A phenylalanine sits on a strand of the gp53-like domain-containing protein from Bacteroides, where loops from both chains of a designed antibody Fv meet its aromatic ring. That protein is our target, and the Fv is our starting binder.

Target sequence: SSLGTKAAQIKEQNLGQNGYRKYEDGLLIQWGYMSPNSMNSTTGEQNVFLSTSFYNDTYTVITTVISSHTLPIVKEIVKKYTSYFITKSIQYGTIAGESYGWFAIDKWKL

Starting design: VH: QVQLKESGPGLVAPSQSLSITCTVSGFSLTRYAVHWVRQPPGKGLEWLGVIDNNGDTDYNSALMSRLSINRDNSKSQVFLKLNSLQTDDTAIYYCARFTPLRNRQEHYWGQGTLVTVSA VL: DIQMTQSPASLSASVGETVTITCRASENIFNYLAWYQHKQGKSPQLLVYNAKNLAEGVPSRFSGSGSGTQFSLKINSLQPEDFGSYYCQHYYKWPLTFGGGTKLEIK

Predicted structure:
């Protein structure tokens, strides 16, 4: 089918540590690494700016914390926008700063 | 392609309400936030507020008691309302789309509309 | 709200001179700072984003520097078209705020 043929073509990409791959059929995947250096120490919130915009704010974000601590740390997704999302760092209801990876997937066009 | 255009009343009396319409094209209000900024004569730019893609608003704390922002997605319009006008509300009013990204910025401004608050 | 303090408020300079405008944020905004040029009768034009990156089409005589709470815009070898007002703006979080502006006039 024509969809299957177009799905293999890459429109644009950057394969760096904070990168993305945009496909001609509209699929967009993005990923990155965040340190707590830009985390608000009062709220635990941190802006994560995307390399390129998704079509809207329906994209899925997955975060993974890189920690040696015995207690779990959660990076909650507070809000999503087309060009960035906001995380909040939580450990038992308190603010905790840890580095994390993130991955996001959806479309850049319909 | 992305365009924003403000339409306002020009002259308004003190104590009345100001209503300005921002008509957008080249993008959907359900995808991008729209911001309002004004510049009083001889003064700097002042951010007024924002309505995001979900319709949620945030306002300049100094003005929030008098200010509201609404939209009509089907007409591609965003509305600014400022109550209890004073002469120092005289300004050029802009609507804008600010789209910050990690390594680039997509900033679009309307041409602005002058509103004079005078008896 | 994050307050942006910009100096000087006005500046007179001759064509060919180099000028520097500064901007201080009331709290850490990291590198989420933009510089705008605003000429009377026109909408603001983006010059610099992320504190140091020139927007497309902006001449290399403009440069931005700084991070955290202190930032500068430098204009080398002023040209006649550079006269007007300049503003810093943070975009770290809402509400966005602008510096008070710098009016750059021909001496």
């Amino acid at each position: 089918s024509s969809l299957g043929t177009k799905a293999a073509q890459i429109k644009e990409q950057n394969l760096g540590q904070n990168g993305y791959r945009k496909y001609e059929d509209g699929l967009l995947i993005q990923w990155g690494y965040m340190s707590p250096n830009s985390m608000n120490s009062t709220t635990g919130e941190q802006n994560v700016f995307l390399s390129t915009s998704f079509y809207n704010d329906t994209y899925t974000v997955i975060t993974t914390v890189i920690s040696s601590h015995t207690l779990p740390i959660v990076k909650e997704i507070v809000k999503k926008y087309t060009s960035y999302f906001i995380t909040k760092s939580i450990q038992y209801g308190t603010i905790a700063g840890e580095s994390y990876g993130w991955f996001a997937i959806d479309k850049w066009k319909l | 392609q992305v365009q924003l255009k403000e339409s306002g009343p020009g002259l308004v009396a003190p104590s009345q309400s100001l209503s300005i319409t921002c008509t957008v094209s080249g993008f959907s209000l359900t995808r991008y936030a729209v911001h309002w900024v004004r510049q009083p004569p001889g003064k700097g730019l002042e951010w007024l507020g924002v309505i995001d893609n979900n319709g949620d608003t945030d306002y300049n704390s100094a003005l929030m008691s008098r200010l509201s922002i609404n939209r009509d997605n089907s007409k591609s319009q965003v509305f600014l309302k400022l109550n209890s006008l004073q002469t120092d509300d005289t300004a050029i009013y802009y609507c804008a789309r600010f789209t910050p990204l990690r390594n680039r910025q997509e900033h679009y401004w309307g041409q602005g509309t002058l509103v004079t608050v005078s008896a | 709200d994050i307050q942006m303090t910009q100096s000087p408020a006005s500046l007179s300079a001759s064509v060919g001179e180099t000028v520097t405008i500064t901007c201080r944020a009331s709290e850490n905004i990291f590198n989420y700072l933009a510089w705008y040029q605003h000429k009377q009768g026109k909408s603001p034009q983006l010059l610099v984003y992320n504190a140091k990156n020139l927007a497309e089409g902006v001449p290399s005589r403009f440069s931005g520097s700084g991070s955290g709470t202190q930032f500068s815009l430098k204009i080398n070898s002023l040209q006649p078209e550079d006269f007007g007002s300049y503003y810093c703006q943070h975009y770290y979080k809402w509400p966005l705020t602008f510096g008070g502006g710098t009016k750059l006039e021909i001496k």

Every structure and binding outcome here is computed rather than measured. Numbering runs sequentially along each chain, not by an antibody scheme. Binder residues are marked heavy-chain or light-chain, and unmarked residues belong to the target.

At the start, that phenylalanine, F49, touches heavy-chain P100 and R102 in CDR-H3 and light-chain Y32 in CDR-L1. Heavy-chain R31 rests against Y55, while heavy-chain D52 and D56 form salt bridges with K79. Each round makes replacements in the current lead, the best design so far.

What happens with heavy-chain R31Y and light-chain Y32A?

Result: Predicted affinity decreases sharply. In the lead, heavy-chain R31 lies against Y55 and hydrogen bonds to its backbone, while light-chain Y32 contacts F49. The variant cannot be placed reliably, so its contacts are unknown. Alanine may leave F49 poorly covered, but either replacement could be responsible.

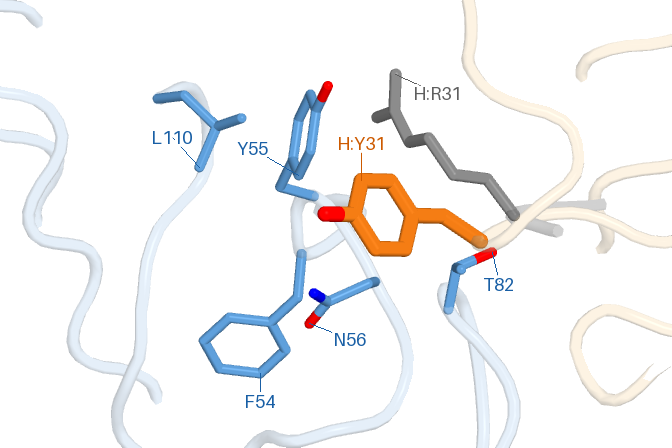
Heavy-chain R31Y near target Y55, N56 and T82, with the old side chain gray, the new one orange and target residues blue. Here and below, any dashes link polar atoms that lie close in one sampled model; the description keeps to bonds found in a majority of the models.

How does the binder fare with heavy-chain L101V/R104K and light-chain Y92W?

Result: The modelled interaction gets much weaker. Heavy-chain L101 nestles among L50, T52 and S83, heavy-chain R104 grazes S51 and T52, and light-chain Y92 bonds through its backbone to N47. No dependable arrangement emerges afterward. Each replacement keeps its broad chemical class, which suggests that shape matters at one or more of these positions.

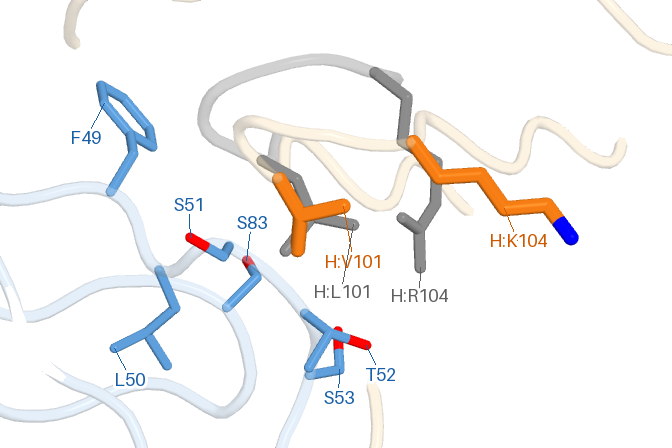
Heavy-chain L101V/R104K beside target L50, S51, T52 and S83.

What does heavy-chain R102W do?

Result: It is predicted to be very harmful. The arginine lies along N18 and F49, and its backbone hydrogen bonds to the backbone of L50. With tryptophan, the model finds no convincing fit. A broad, rigid ring may be unable to follow the flexible arginine's path while preserving that backbone pairing.

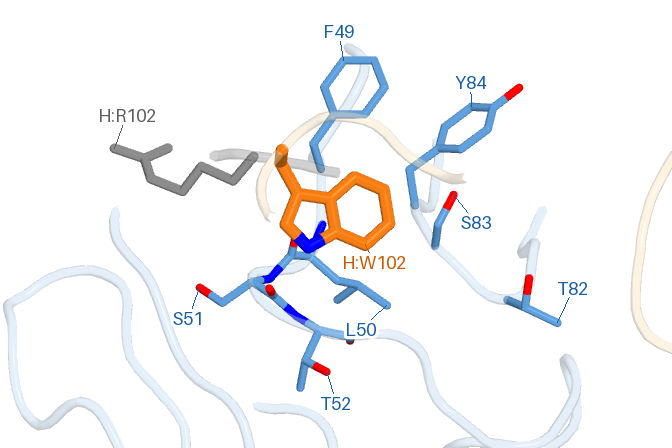
Heavy-chain R102W, overlaid on the earlier design's pose, near target F49, L50 and S51.

What about heavy-chain R31Q?

Result: Predicted affinity increases, and this variant becomes the current lead. Glutamine keeps the contact with Y55 and the hydrogen bond to its backbone. Its own backbone now also bonds to T82, and neighbouring heavy-chain Y32 settles against that same threonine. A shorter, neutral side chain seems to let CDR-H1 sit more snugly.

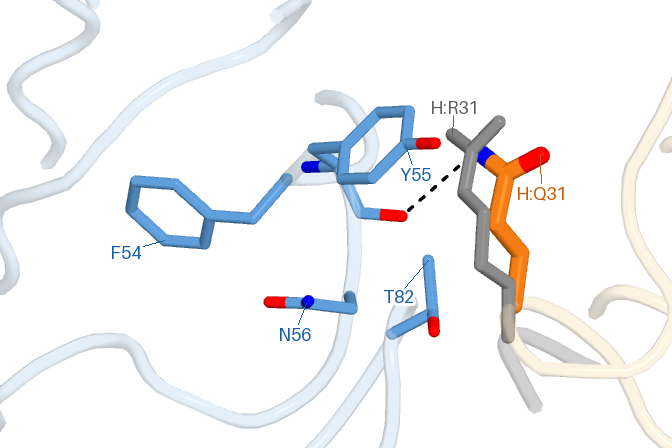
Heavy-chain R31Q with target F54, Y55, N56 and T82.

What comes of heavy-chain Y32F with light-chain Y32I/Y92L?

Result: The modelled interaction gets stronger, and all three replacements carry forward. Heavy-chain F32 keeps the T82 contact and adds S53. Light-chain I32 stays on F49 but gives up the tyrosine's contact with N47. Light-chain L92 loses a hydrogen bond to N40 while retaining the backbone bond to N47, and light-chain F30 picks up M39.

Each replacement removes a hydroxyl, so nonpolar fit may matter more here than side-chain hydrogen bonding. Their individual contributions cannot be separated.

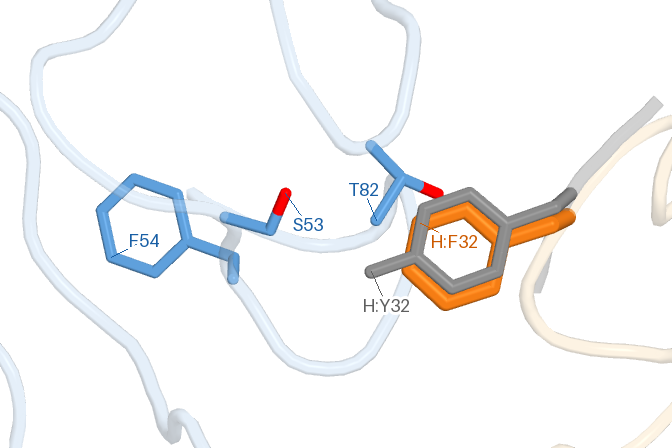
Heavy-chain Y32F beside target S53, F54 and T82.

How does heavy-chain L101S/R102Q turn out?

Result: By the model, the variant is far less likely to bind. The original pair spans N18, F49, L50, T52 and S83, whereas the new pair has no trustworthy placement. Serine lacks leucine's nonpolar bulk and glutamine lacks arginine's reach and charge, so CDR-H3 plausibly loses much of its grip.

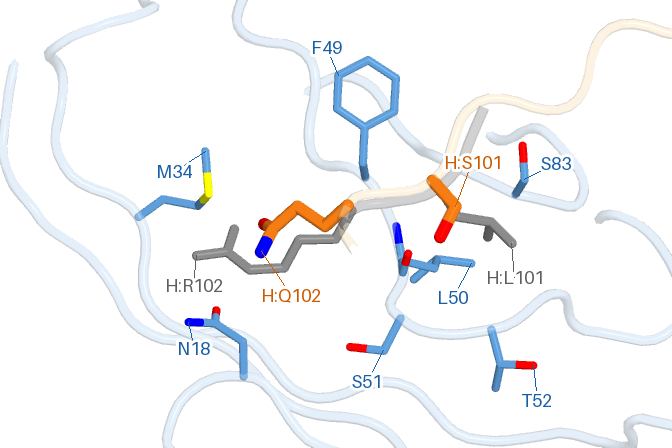
Heavy-chain L101S/R102Q, overlaid on the earlier design's pose, near target N18, F49, L50 and T52.

What is the effect of heavy-chain Q31E/L101H?

Result: Predicted affinity falls steeply. The lead's glutamine engages Y55 and T82, and its leucine fits against L50, T52 and S83. The variant's position is too uncertain to read. Glutamate cannot donate a side-chain hydrogen bond as glutamine can, and histidine puts a polar ring in leucine's place. Either could matter.

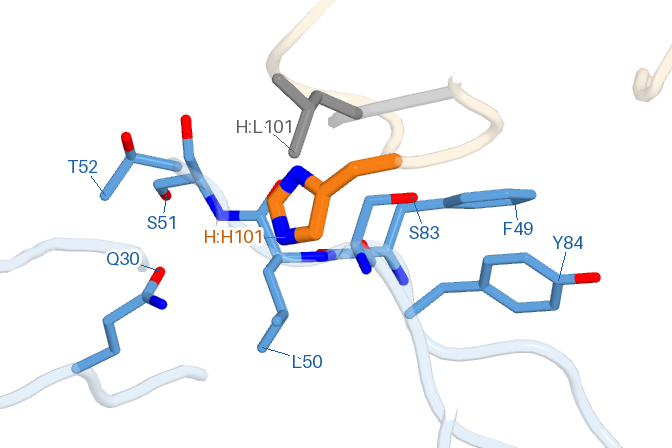
Heavy-chain L101H, overlaid on the earlier design's pose, among target L50, T52 and S83.

Where does heavy-chain S28D/T30V/Q31P take the design?

Result: The combination is predicted to be strongly harmful. Heavy-chain positions 28 and 30, previously at the fringe of the interface, now engage Y55, the aspartate by a hydrogen bond and the valine by packing. Proline still touches Y55 and bonds to T82 but loses the bond to the Y55 backbone.

Elsewhere, heavy-chain F32 leaves T82, heavy-chain N53 loses its hydrogen bond to D57, and heavy-chain L101 leaves L50. The local gains appear to come at the expense of the wider fit.

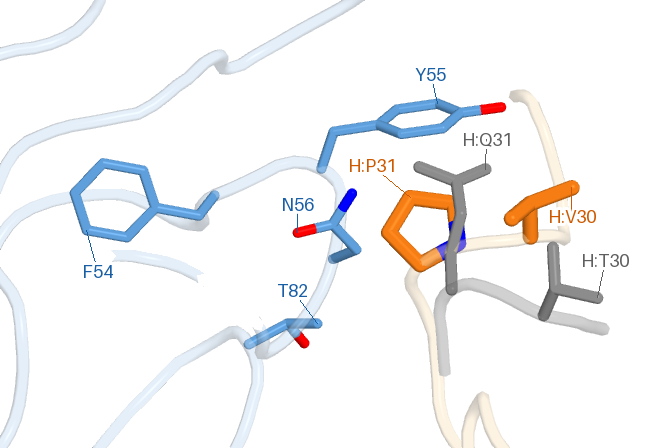
Heavy-chain T30V/Q31P near target Y55, N56 and T82.

How does heavy-chain Q31H compare?

Result: The modelled interaction gets weaker. Histidine reproduces glutamine's contacts with Y55 and T82 and also touches N56. However, heavy-chain F32 parts from S53, and heavy-chain N54 loses its hydrogen bond to D57. Making room for the ring may nudge nearby residues out of position.

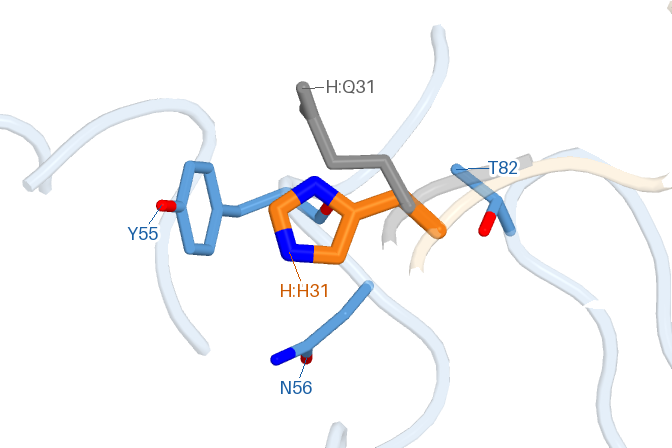
Heavy-chain Q31H with target Y55, N56 and T82.

What follows from heavy-chain D52G and light-chain W94F?

Result: The pair is predicted to be helpful and joins the current lead. Heavy-chain D52 by now only brushes K79, and glycine makes no consistent target contact. At light-chain 94, tryptophan's packing against Y81 gives way to glancing contacts with Y81 and Y84.

Meanwhile, heavy-chain D56 regains the K79 salt bridge seen in the starting design, although heavy-chain N54 loses its bond to D57. Removing one aspartate may help the other pair with the lysine, but neither replacement is tested alone.

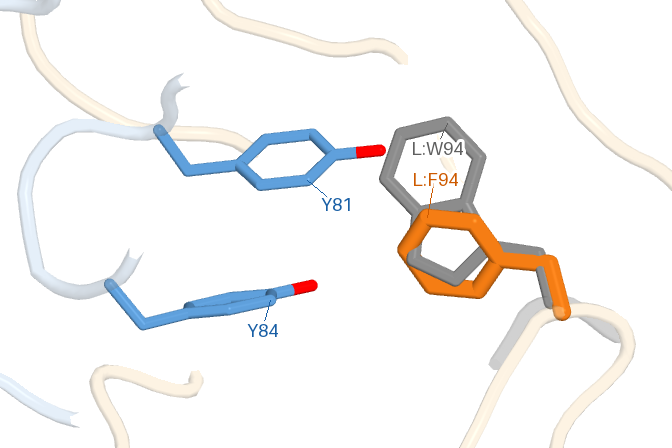
Light-chain W94F beside target Y81 and Y84.

What happens with heavy-chain F32L?

Result: Predicted affinity decreases. Phenylalanine reaches both S53 and T82, while leucine reaches only T82. Heavy-chain Q31 also loses its bond to the Y55 backbone. Being nonpolar is apparently not enough, and the flat ring may help position its neighbour.

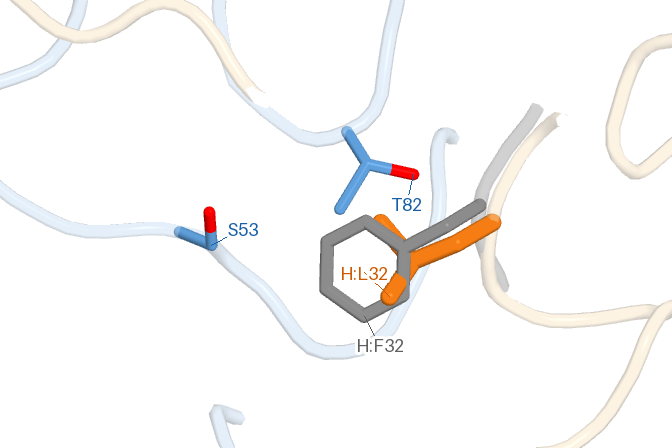
Heavy-chain F32L next to target S53 and T82.

How do heavy-chain P100G/R102E and light-chain I32T play out?

Result: Binding becomes far less likely, by the model. All three original residues touch F49. The proline also meets Y84 and bonds through its backbone to S83, while the arginine pairs with the L50 backbone. No clear binding geometry survives. Added loop flexibility, reversed charge and reduced cover for F49 are all possible causes.

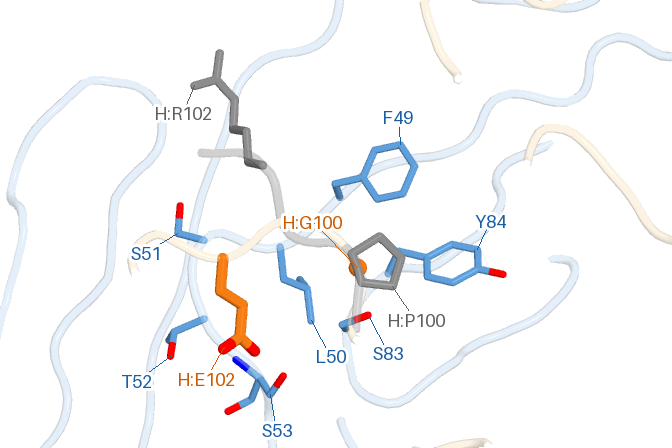
Heavy-chain P100G/R102E, overlaid on the earlier design's pose, near target F49, L50, S83 and Y84.

What does heavy-chain F32E bring?

Result: It is predicted to be harmful. Glutamate stays against T82 and adds a hydrogen bond to it, but no longer touches S53. The backbone bond from heavy-chain Q31 to T82 disappears, as does the salt bridge from heavy-chain D56 to K79. The new polar contact seems a poor trade for the ring's fit.

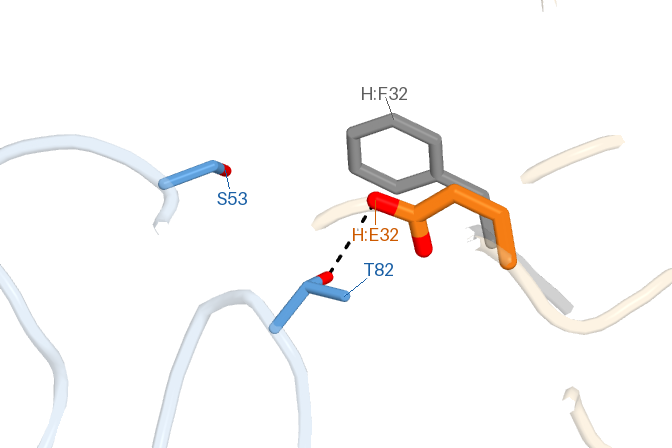
Heavy-chain F32E with target S53 and T82.

What about light-chain I32R?

Result: The modelled interaction weakens greatly. Arginine contacts F49, as isoleucine does, but light-chain Y91 loses its own contact with that ring, and heavy-chain R104 loses the hydrogen bond it makes to T52 in the lead. A long, charged side chain may disturb how the two chains gather around F49.

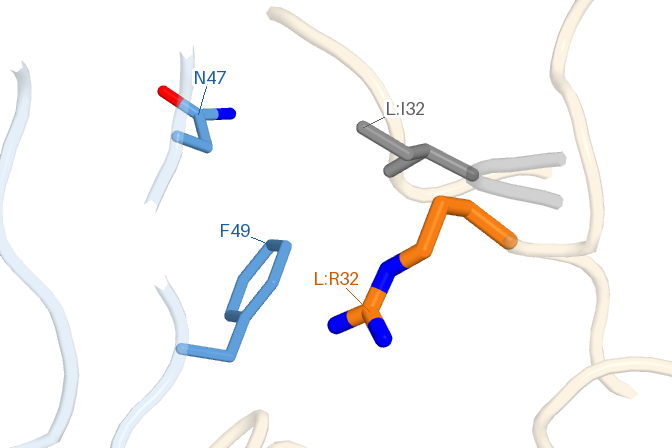
Light-chain I32R beside target N47 and F49.

How does the design respond to heavy-chain F32L with light-chain F30L/Y91V?

Result: There is a large decrease in predicted affinity. In the lead, heavy-chain F32 covers S53 and T82, light-chain F30 covers S38 and M39, and light-chain Y91 meets F49. With smaller aliphatic groups replacing these rings, the model cannot settle on a complex. Heavy-chain F32L is unfavorable alone, and the larger drop suggests that the light-chain pair adds to the cost.

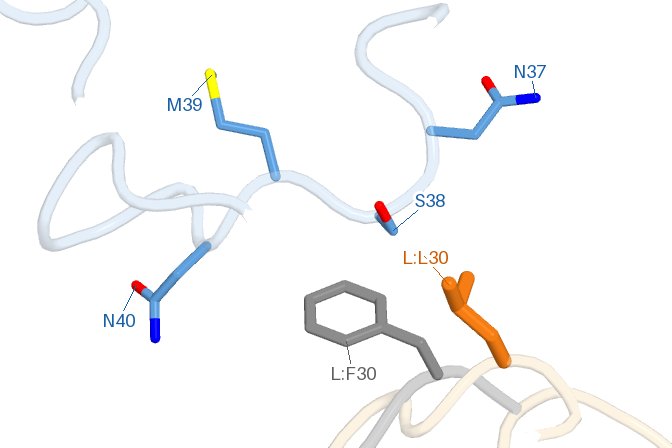
Light-chain F30L near target N37, S38, M39 and N40.

What comes of heavy-chain F32W/D56R with light-chain F30L?

Result: This set is predicted to be very harmful. It alters the rings facing S53 and T82 and facing S38 and M39, along with the salt-bridge partner of K79. The new contacts cannot be determined. Arginine could repel the lysine that aspartate attracts, though either ring replacement may contribute.

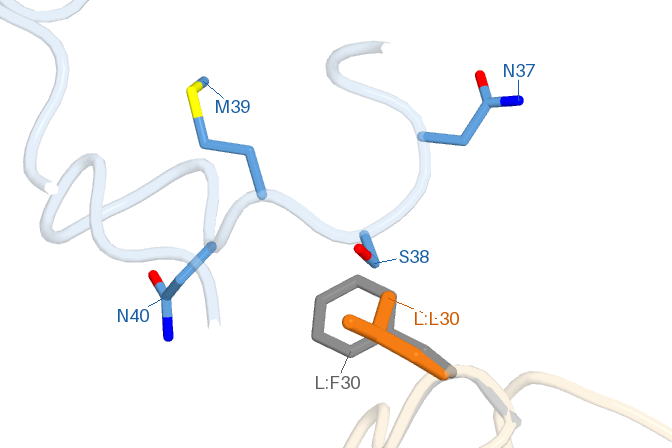
Light-chain F30L, overlaid on the earlier design's pose, beside target S38 and M39.

What do heavy-chain F32T and light-chain F30S do together?

Result: The model rates the variant much less likely to bind. Threonine holds neither S53 nor T82, and serine keeps S38 but loses M39. Hydrogen bonds from heavy-chain Q31 to the Y55 backbone and from heavy-chain R104 to T52 also go. Small polar groups probably cannot fill the space these rings occupy.

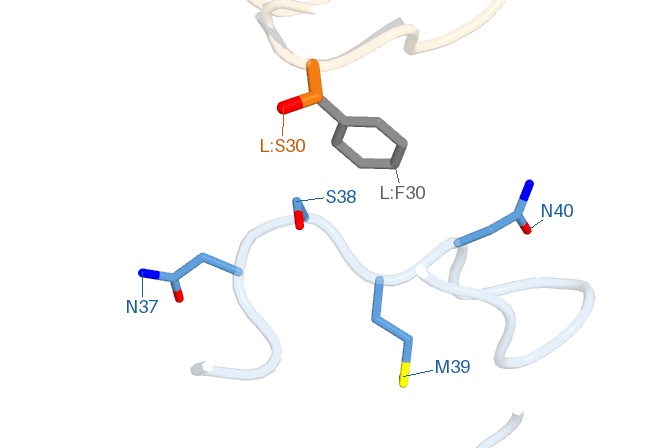
Light-chain F30S with target N37, S38, M39 and N40.

How does heavy-chain Q31R/F32Y with light-chain I32Y fare?

Result: Predicted affinity decreases substantially when these starting residues return. Heavy-chain R31 keeps its Y55 packing and T82 bond but lacks the bond to the Y55 backbone, and heavy-chain Y32 misses S53. Light-chain Y32 touches S38 as well as F49, yet light-chain Y91 leaves F49 and heavy-chain R104 loses its T52 bond. Those same losses accompany light-chain I32R, hinting that this position suits a compact side chain.

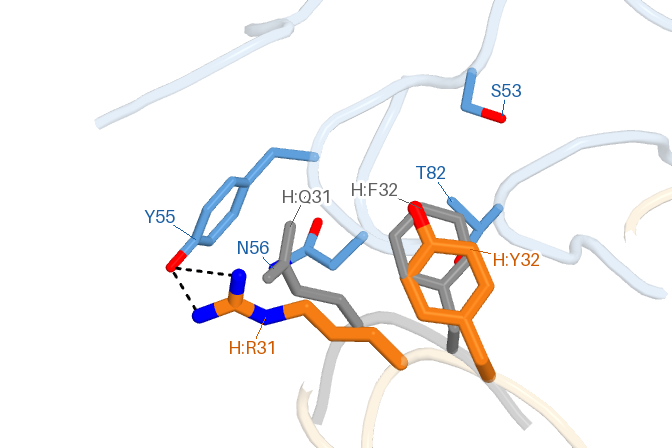
Heavy-chain Q31R/F32Y near target S53, Y55, N56 and T82.

The best design overall carries heavy-chain R31Q/Y32F/D52G and light-chain Y32I/Y92L/W94F. Its modelled interaction is far stronger than the starting design's, and its interface is predicted with confidence.

Final design: VH: QVQLKESGPGLVAPSQSLSITCTVSGFSLTQFAVHWVRQPPGKGLEWLGVIGNNGDTDYNSALMSRLSINRDNSKSQVFLKLNSLQTDDTAIYYCARFTPLRNRQEHYWGQGTLVTVSA VL: DIQMTQSPASLSASVGETVTITCRASENIFNILAWYQHKQGKSPQLLVYNAKNLAEGVPSRFSGSGSGTQFSLKINSLQPEDFGSYYCQHYLKFPLTFGGGTKLEIK

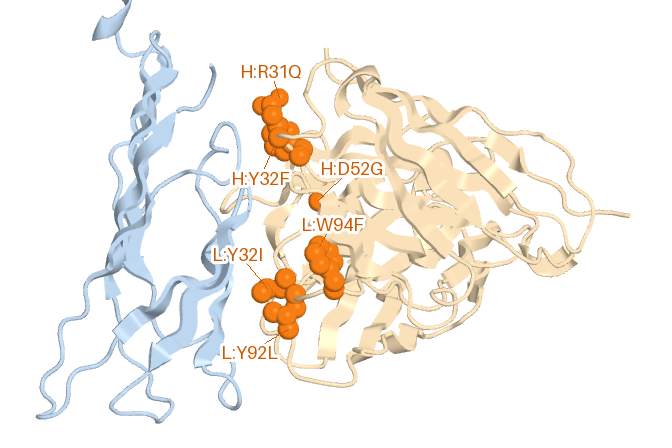
The whole final complex, with the target pale blue, the binder pale orange and side chains that differ from the start shown as orange spheres.

The predictions favor a binder that surrounds F49 using both chains. Heavy-chain P100, L101 and R102 supply close packing and backbone bonds to S83 and L50, with heavy-chain R104 bonding to S51 and T52. Every round that alters this loop fares much worse, although only heavy-chain R102W is tested alone. On the other side, the preferred arrangement has compact, nonpolar light-chain I32 and aromatic light-chain Y91 against F49, light-chain F30 over S38 and M39, and the backbone of light-chain L92 bonded to N47.

Around Y55, S53 and T82, the model prefers a neutral amide at heavy-chain 31 and a plain phenyl ring at heavy-chain 32. It also keeps acidic heavy-chain D56 opposite K79 and polar heavy-chain N53 beside D57. The predictions argue against a bulky ring at heavy-chain 102, arginine at light-chain 32, leucine or glutamate at heavy-chain 32, and replacements that gain a local contact while loosening the fit around it.